User: The target is endoribonuclease L-PSP.

Target sequence: MFKFLTPKTIKPPFARYSHGVEVPAGKRLVLCSGQLGIRPDDLVPDDPGEQANLCFANIAAILGEAGLELSNVVRINAYVTDRAYLRAYMDVRDKLFADPAPASTLMIVSGFARPEFKVEIEAIAAG

Starting minibinder sequence: DDDRRTVIVNAVKYDRNGRVKEFFQFRVDLDDGEILSKNGDVSDDDLRRAADAARETYREEGRDGEDFSAIAEFEDDDGSPFVLNLFFRRLR

Computed backbone of the complex, before any changes:
């Protein structure tokens, strides 16, 4: 059972994430490489929300190989290339992760290897 | 709960223009069809169609005692395509 850590002495989370998640001993960790918003047929949709859905679909597939679900995710690191994409990303994330939500880092970066990529997401799961 | 035969279903729904409309995930018991977990927004109709496709894939491809993975595709009544990544795993 995960413990969600919420110090009273720091500001509450600004969005739907937890300050910390403690994983109990004996759980297997699965570390997912960063995923990009590309379909199996190599199409990269222009919309950042579509890219976020594909990133999470890829993460879910990696976890599926280990028999894990999105509810096993304890931490998300997400990267977008424009401040304007934050809402699109967070809307997708918030549909997929129930309260209490994973720990989170969300950054705006200057870009990825290919300019059409707008979103990259990496995750750590335990189960 | 112990030793249940389940499938994790990762579903991408596309609109008529081929754009990614939605991603959702659920786990379903293969024997009784019980939805054991659900993440993402999904209509009851889409959930049932995806679960039926997953259970049909197990009937066609599954072997007792074996974990395996598969891909299934179908369209809803409006012609919207779904692509499912299926992970057949026991829940222990």
């Amino acid at each position: 059972m995960f413990k969600f850590l919420t110090p009273k002495t720091i500001k509450p989370p600004f969005a739907r994430y937890s300050h910390g998640v403690e994983v109990p001993a004996g759980k297997r960790l699965v570390l997912c490489s960063g995923q990009l918003g590309i379909r199996p047929d190599d199409l990269v949709p222009d919309d950042p929300g579509e890219q976020a859905n594909l990133c999470f679909a890829n993460i879910a597939a990696i976890l599926g190989e280990a028999g894990l679900e999105l509810s096993n995710v304890v931490r998300i690191n997400a990267y977008v290339t424009d401040r304007a994409y934050l809402r699109a990303y967070m809307d997708v994330r918030d549909k997929l992760f129930a309260d209490p939500a994973p720990a989170s880092t969300l950054m705006i970066v200057s870009g990825f290897a290919r300019p059409e990529f707008k979103v990259e997401i990496e995750a750590i799961a335990a189960g | 709960d112990d030793d249940r035969r389940t499938v994790i279903v990762n579903a991408v729904k596309y609109d008529r223009n081929g754009r990614v409309k939605e991603f959702f995930q659920f786990r379903v018991d293969l024997d009784d069809g019980e939805i054991l977990s659900k993440n993402g927004d999904v209509s009851d109709d889409d959930l049932r169609r995806a679960a039926d496709a997953a259970r049909e894939t197990y009937r066609e491809e599954g072997r007792d005692g074996e974990d395996f993975s598969a891909i299934a595709e179908f369209e809803d009544d409006d012609g919207s395509p779904f692509v499912l990544n299926l992970f057949f795993r026991r829940l222990r």

All structures and binding effects here come from a prediction model, not from laboratory measurements.

What happens if the binder takes Arg19 to His and Phe87 to Ile?

Advisor: Predicted binding is weaker, so the starting design remains the parent sequence. His19, in a loop, keeps the contact with target Glu50 and adds a hydrogen bond to it. On strand 5, Phe87 covers target Ala61, Gly64 and Glu65, while the smaller Ile misses Glu65. Binder Asn10 also loses its hydrogen bond to the backbone of target Ala60.

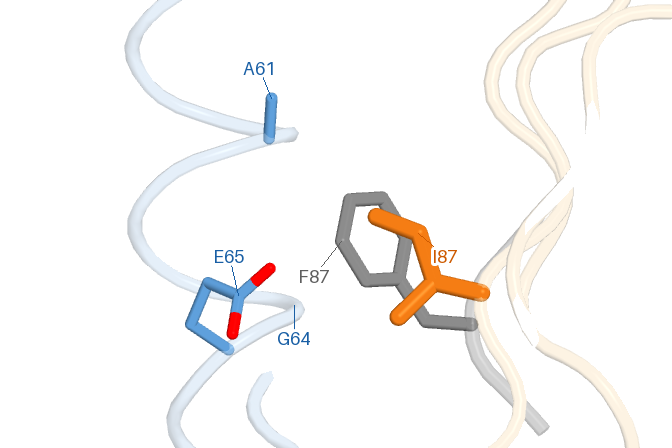
Phe87 to Ile, with the old side chain gray, the new one orange, and target Ala61, Gly64 and Glu65 blue. The close-ups each come from a single predicted structure, whose polar contacts are dashed; only those that persist from model to model count as bonds in the text.

User: What about Phe23 to Tyr with Arg89 to Leu?

Advisor: This scores far below the parent sequence, and no reliable complex is predicted. Phe23, on strand 2, lies against target Asn53, Phe56, Ala57, Ala60 and Leu96, a mostly nonpolar patch that may not accommodate a hydroxyl. Leu also cannot form the salt bridge that loop residue Arg89 makes with target Glu65. Either edit could be responsible.

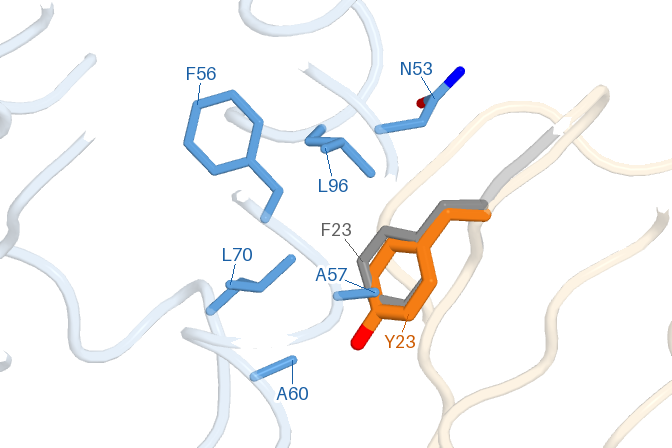
Phe23 to Tyr, overlaid on the parent sequence's pose, with target Phe56, Ala57, Ala60 and Leu96.

User: And Val20 to Phe with Gly40 to Asn?

Advisor: The variant is predicted to bind much more weakly. Val20 touches target Glu50 and Leu54, whereas Phe touches Glu50 and Asn53. Both edited loops lose a backbone hydrogen bond, position 20 to target Glu50 and position 40 to target Lys95. The larger side chains may push the loops out of register.

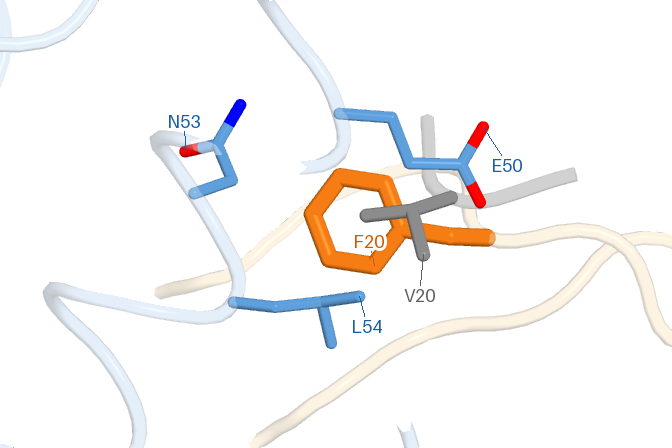
Val20 to Phe beside target Glu50, Asn53 and Leu54.

User: How does Val20 to Phe fare with Gln25 to Met and Phe87 to Asn?

Advisor: Predicted binding is far weaker, with the binder's placement uncertain. Gln25, on strand 2, normally hydrogen-bonds to the backbone of target Leu70, which a Met side chain cannot mimic. With three interface positions changing together, the cause cannot be isolated.

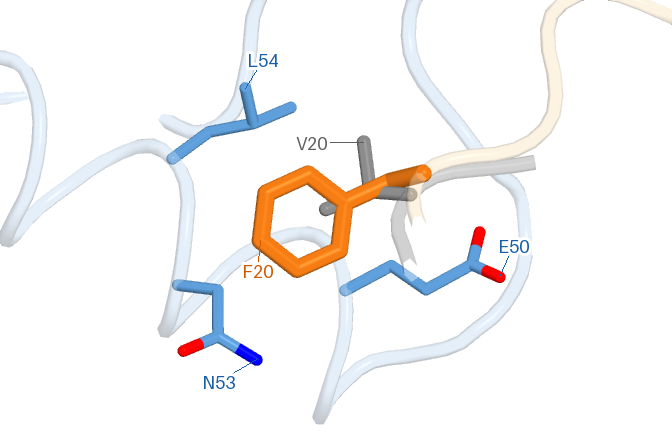
Val20 to Phe with target Glu50, Asn53 and Leu54.

User: What do Asn39 to Ala and Asn85 to Arg do?

Advisor: Predicted binding is stronger, and this becomes the parent sequence. On strand 3, position 39 trades contact with target Leu70 for Leu96, a nonpolar neighbor that plausibly suits a methyl group. On strand 5, Arg85 grazes target Pro40 and Ala61, where Asn had no consistent contact. Binder Ile8 also gains contact with target Leu68. Neither edit can take sole credit.

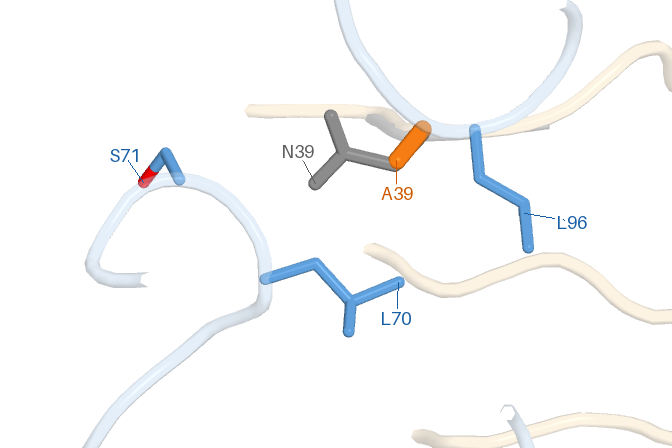
Asn39 to Ala near target Leu70, Ser71 and Leu96.

User: From there, what about Asp41 to Trp and Arg85 to Ile?

Advisor: The pair scores below the parent sequence. In its loop, Trp41 rests against target Lys95 as Asp did, finding no new partner for its large ring. Ile85 gives up the light contacts with target Pro40 and Ala61, which may contribute.

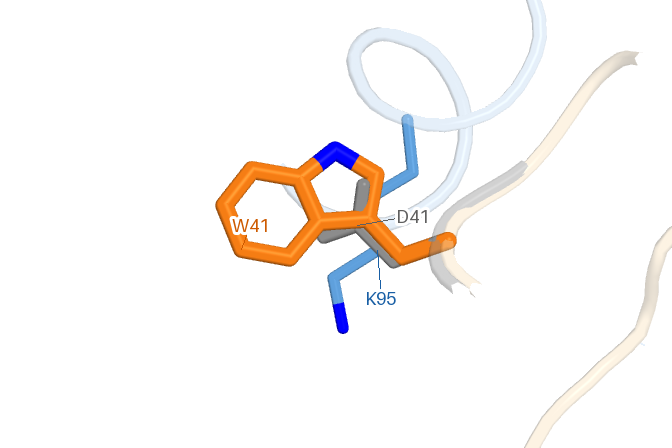
Asp41 to Trp next to target Lys95.

User: Suppose the step is Phe23 to Leu, Gln25 to Met and Ser37 to Leu?

Advisor: It is predicted to bind far more weakly, with no dependable bound arrangement. The edits remove the aromatic ring at 23 and two hydrogen-bonding side chains: Gln25, which reaches target Leu70, and Ser37 on strand 3, which reaches target Glu69. Nonpolar character alone seems a poor substitute.

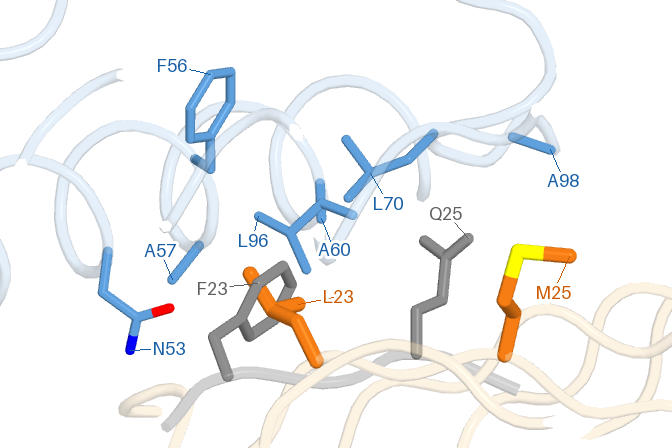
Phe23 to Leu and Gln25 to Met among target Phe56, Ala60, Leu70 and Leu96.

User: What comes of Asn17 to Asp with Phe87 to Asn?

Advisor: Predicted binding is about the same, and the parent sequence stays. Loop position 17 has no lasting target contact either way. Asn87 loses target Ala61 but hydrogen-bonds to target Glu65 and the Gly64 backbone, and binder Ser69 also bonds to that glutamate. These polar contacts may offset the missing ring.

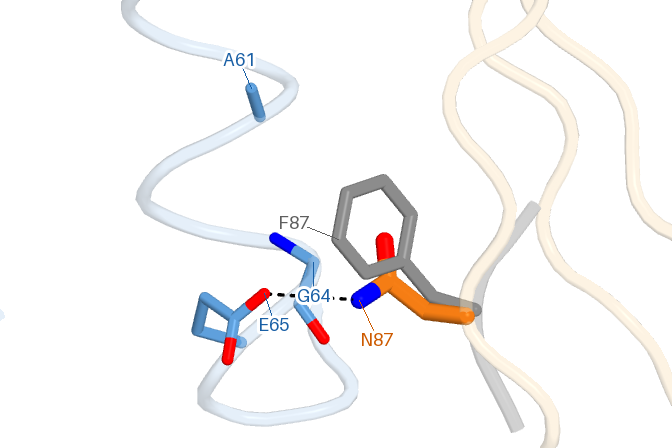
Phe87 to Asn facing target Ala61, Gly64 and Glu65.

User: And Ala11 to Val with Leu91 to Glu?

Advisor: This scores above the parent sequence and replaces it. Position 11, on strand 1, makes no stable target contact before or after, and loop position 91 loses a faint one with target Arg28. The contacts do not explain the gain, though valine's preference for strands might steady the fold.

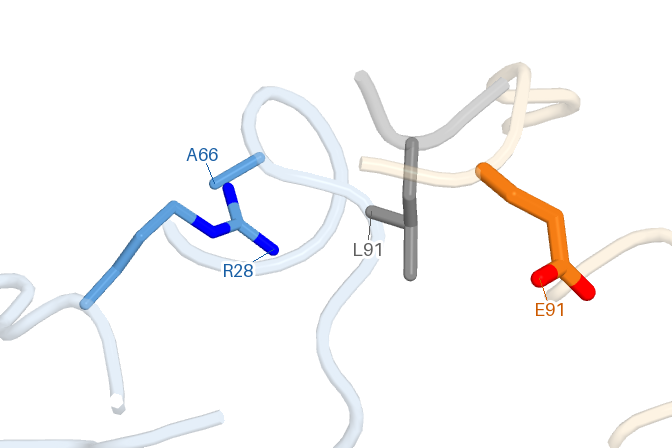
Leu91 to Glu with target Arg28 and Ala66.

User: How about Val12 to Leu, Glu22 to Asn and Asp45 to Glu?

Advisor: The design is predicted to bind more tightly, so all three edits carry forward. On strand 1, Val12 only skims target Ala57, whereas the longer Leu settles against both Leu54 and Ala57. Asn22, on strand 2, gives up a salt bridge with target Lys95, and helix position 45 has no regular target partner. The added nonpolar packing is a plausible cause, but it is not isolated.

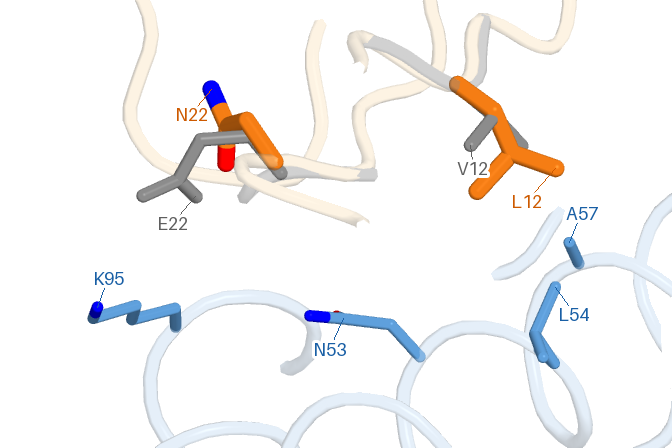
Val12 to Leu and Glu22 to Asn with target Leu54, Ala57 and Lys95.

User: What follows from Phe23 to Glu and Arg92 to Asp?

Advisor: Predicted binding is much weaker, and no trustworthy pose emerges. Arg92, at the binder's end, sits near the like-charged target Arg28, so Asp might seem helpful. Any benefit is probably overwhelmed by placing a carboxylate against the nonpolar patch that Phe23 covers.

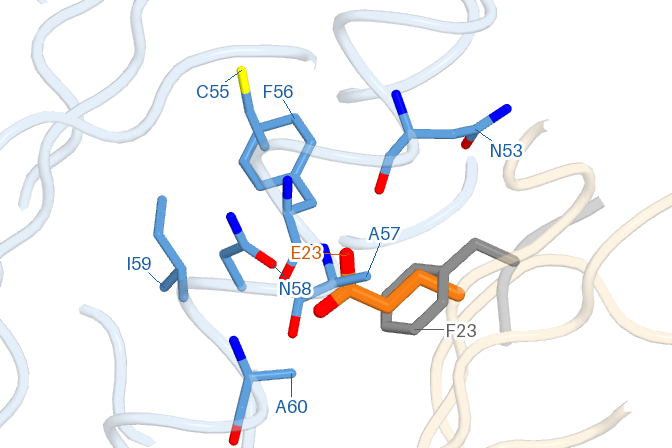
Phe23 to Glu, overlaid on the parent sequence's pose, with target Asn53, Phe56, Ala57 and Ala60.

User: What about Gln25 to Val with Phe87 to Ser?

Advisor: This step scores far below the parent sequence. Val25 still touches target Leu70 but loses the hydrogen bond to its backbone and the contact with target Glu69. Ser87 keeps only target Gly64. Binder Asn10 loses its bond to target Ala60, and binder Arg19 its salt bridge with target Glu50, suggesting wider loosening.

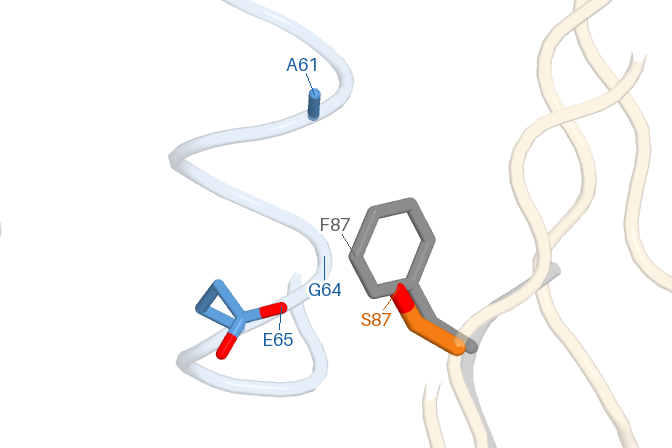
Phe87 to Ser beside target Ala61, Gly64 and Glu65.

User: And Ala39 to Asn, Gly79 to Asp and Phe87 to Asn?

Advisor: Together they make predicted binding far weaker. Asn39 touches target Leu70, as Ala does in the current parent sequence, and strand position 79 has no persistent target contact. Asn87 meets only target Gly64, this time without compensating hydrogen bonds, and binder Asn10 loses its bond to target Ala60.

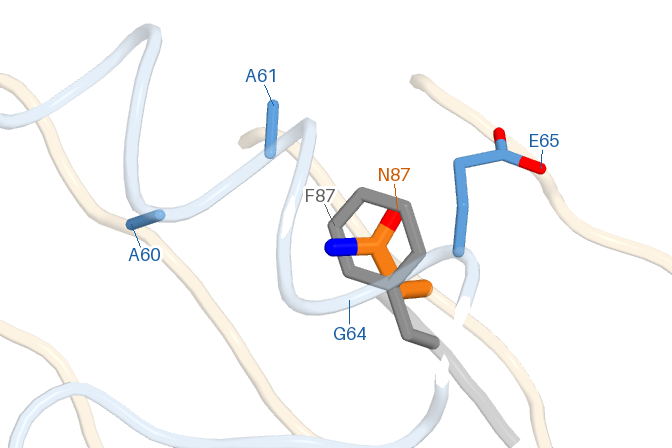
Phe87 to Asn with target Ala60, Ala61, Gly64 and Glu65.

User: What is the effect of Ser37 to Thr and Ala39 to Gln?

Advisor: The variant scores about level with the parent sequence and is not kept. Thr37 retains a hydroxyl and the hydrogen bond to target Glu69, adding some packing there. Gln39 touches target Leu70 as Ala did. Both positions appear to tolerate these replacements.

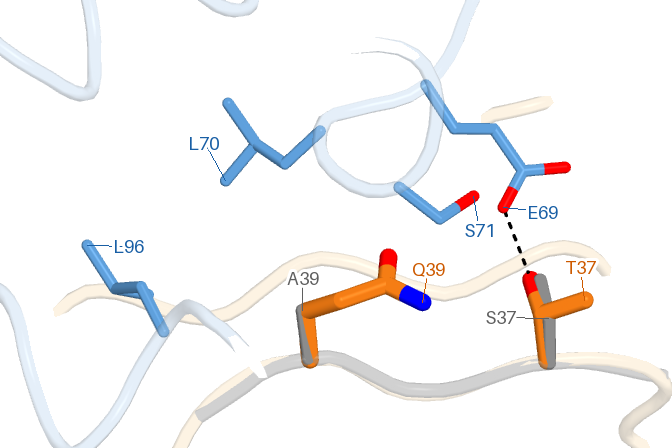
Ser37 to Thr and Ala39 to Gln near target Glu69, Leu70 and Leu96.

User: How do Phe23 to Met, Ala39 to Trp and Arg85 to Tyr fare?

Advisor: They score far below the parent sequence, leaving no credible pose to inspect. Flexible Met may fail to replace the flat ring against target Phe56 and Ala60, and Trp may crowd target Leu70. The share due to Tyr85 is unknown.

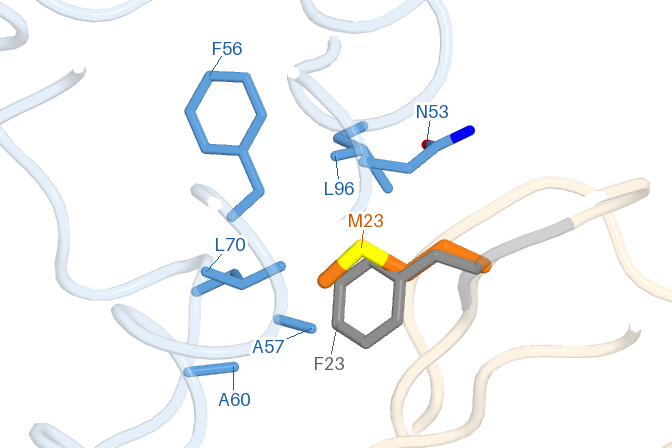
Phe23 to Met among target Phe56, Ala57, Ala60 and Leu96.

User: What if the edits are Leu12 to Ile and Ser69 to Arg?

Advisor: The binder is predicted to bind much more weakly. Ile12, branching closer to the backbone, keeps target Ala57 but loses Leu54. On strand 4, Ser69 only brushes target Glu65, while Arg forms a salt bridge with it. Binder Arg89 loses its own bridge to that glutamate, so the arginines may compete.

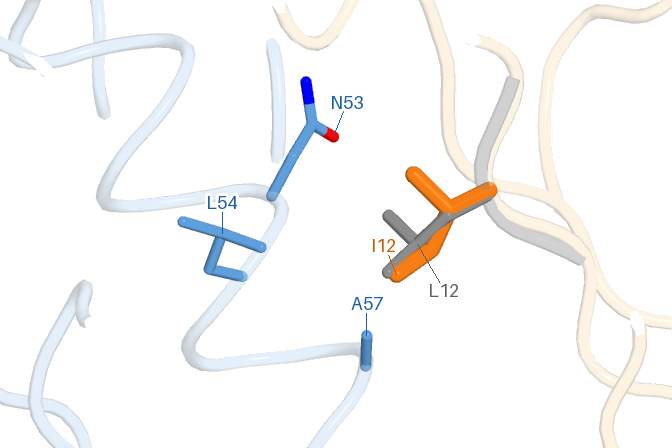
Leu12 to Ile beside target Asn53, Leu54 and Ala57.

User: And Glu61 to Arg with Ser69 to Pro?

Advisor: Predicted binding is weaker. Binder position 61, in the helix, has no consistent target contact. Pro69 makes fuller contact with target Glu65, but binder Arg89 loses its packing and backbone hydrogen bond there while gaining a salt bridge with target Glu69. Proline lacks a backbone NH and may distort the strand.

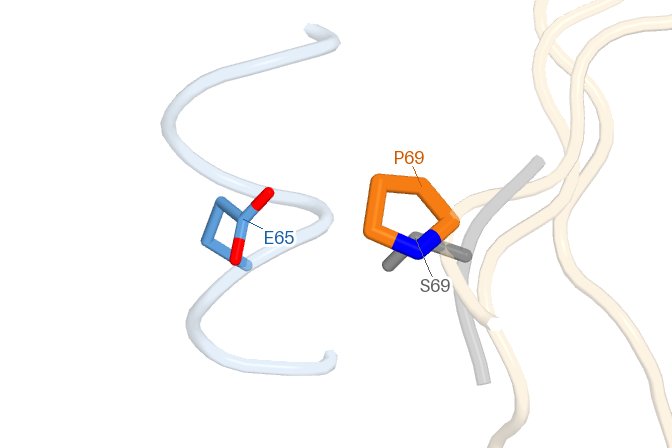
Ser69 to Pro next to target Glu65.

User: What about Ala39 to Asn, Phe87 to Asn and Glu91 to Leu?

Advisor: This scores below the parent sequence. Asn39 keeps the contact with target Leu70, and position 91 finds no stable partner. Asn87 touches only target Gly64, so lost coverage of target Ala61 and Glu65 is the likeliest explanation.

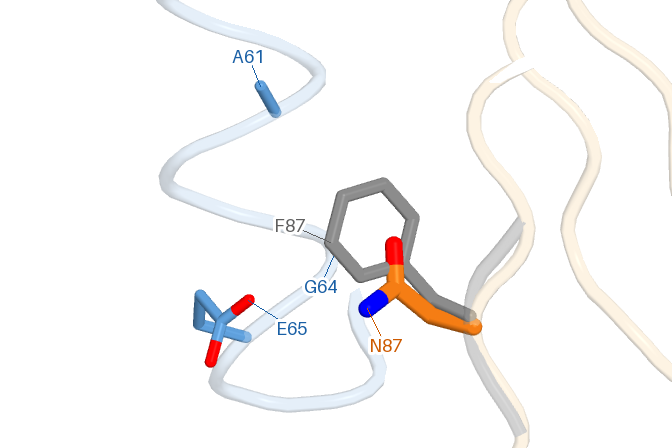
Phe87 to Asn near target Ala61, Gly64 and Glu65.

User: Which design is best overall?

Advisor: It is the parent sequence carrying Ala11 to Val, Val12 to Leu, Glu22 to Asn, Asn39 to Ala, Asp45 to Glu, Asn85 to Arg and Leu91 to Glu. It scores far above the start, and its interface is predicted with confidence.

Final sequence: DDDRRTVIVNVLKYDRNGRVKNFFQFRVDLDDGEILSKAGDVSDEDLRRAADAARETYREEGRDGEDFSAIAEFEDDDGSPFVLRLFFRRER

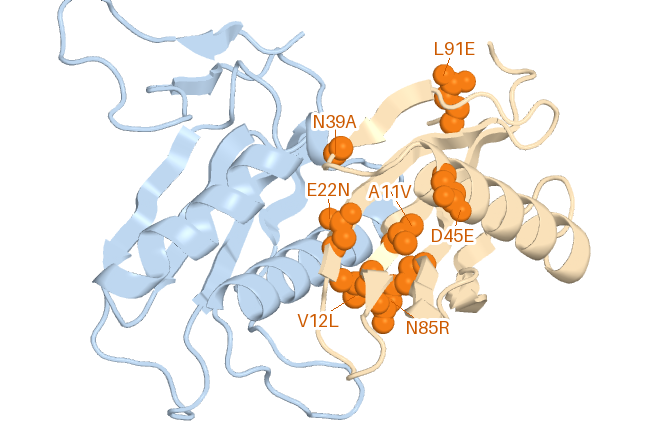
The final complex, with the target pale blue, the binder pale orange and side chains that differ from the start as orange spheres.

User: What does this target want from a binder?

Advisor: The predictions favor well-fitted nonpolar side chains along the target helix: binder Phe23 against target Phe56, Ala57, Ala60 and nearby Leu96; binder Leu12 against target Leu54 and Ala57; and binder Phe87 over target Ala61, Gly64 and Glu65. Every variant lacking Phe23 loses a reliable pose, and Asn87 holds level only when new hydrogen bonds accompany it.

Around that core, they favor polar partners for the target's glutamates: binder Arg19 for target Glu50, Arg89 for target Glu65, and Arg27 plus Ser or Thr at 37 for target Glu69. Binder Asn10 and Gln25 hydrogen-bond to the target backbone, while compact Val20 and Gly40 bond through their own backbones. Position 39 accepts Ala or Gln.

Because edits come in groups, individual preferences are inferences. With that limit, the predictions favor avoiding any replacement of binder Phe23, bulk at 20 and 40, nonpolar residues at 25, Ile at 12, Arg or Pro at 69, and smaller residues at 87 that bring no new bonds.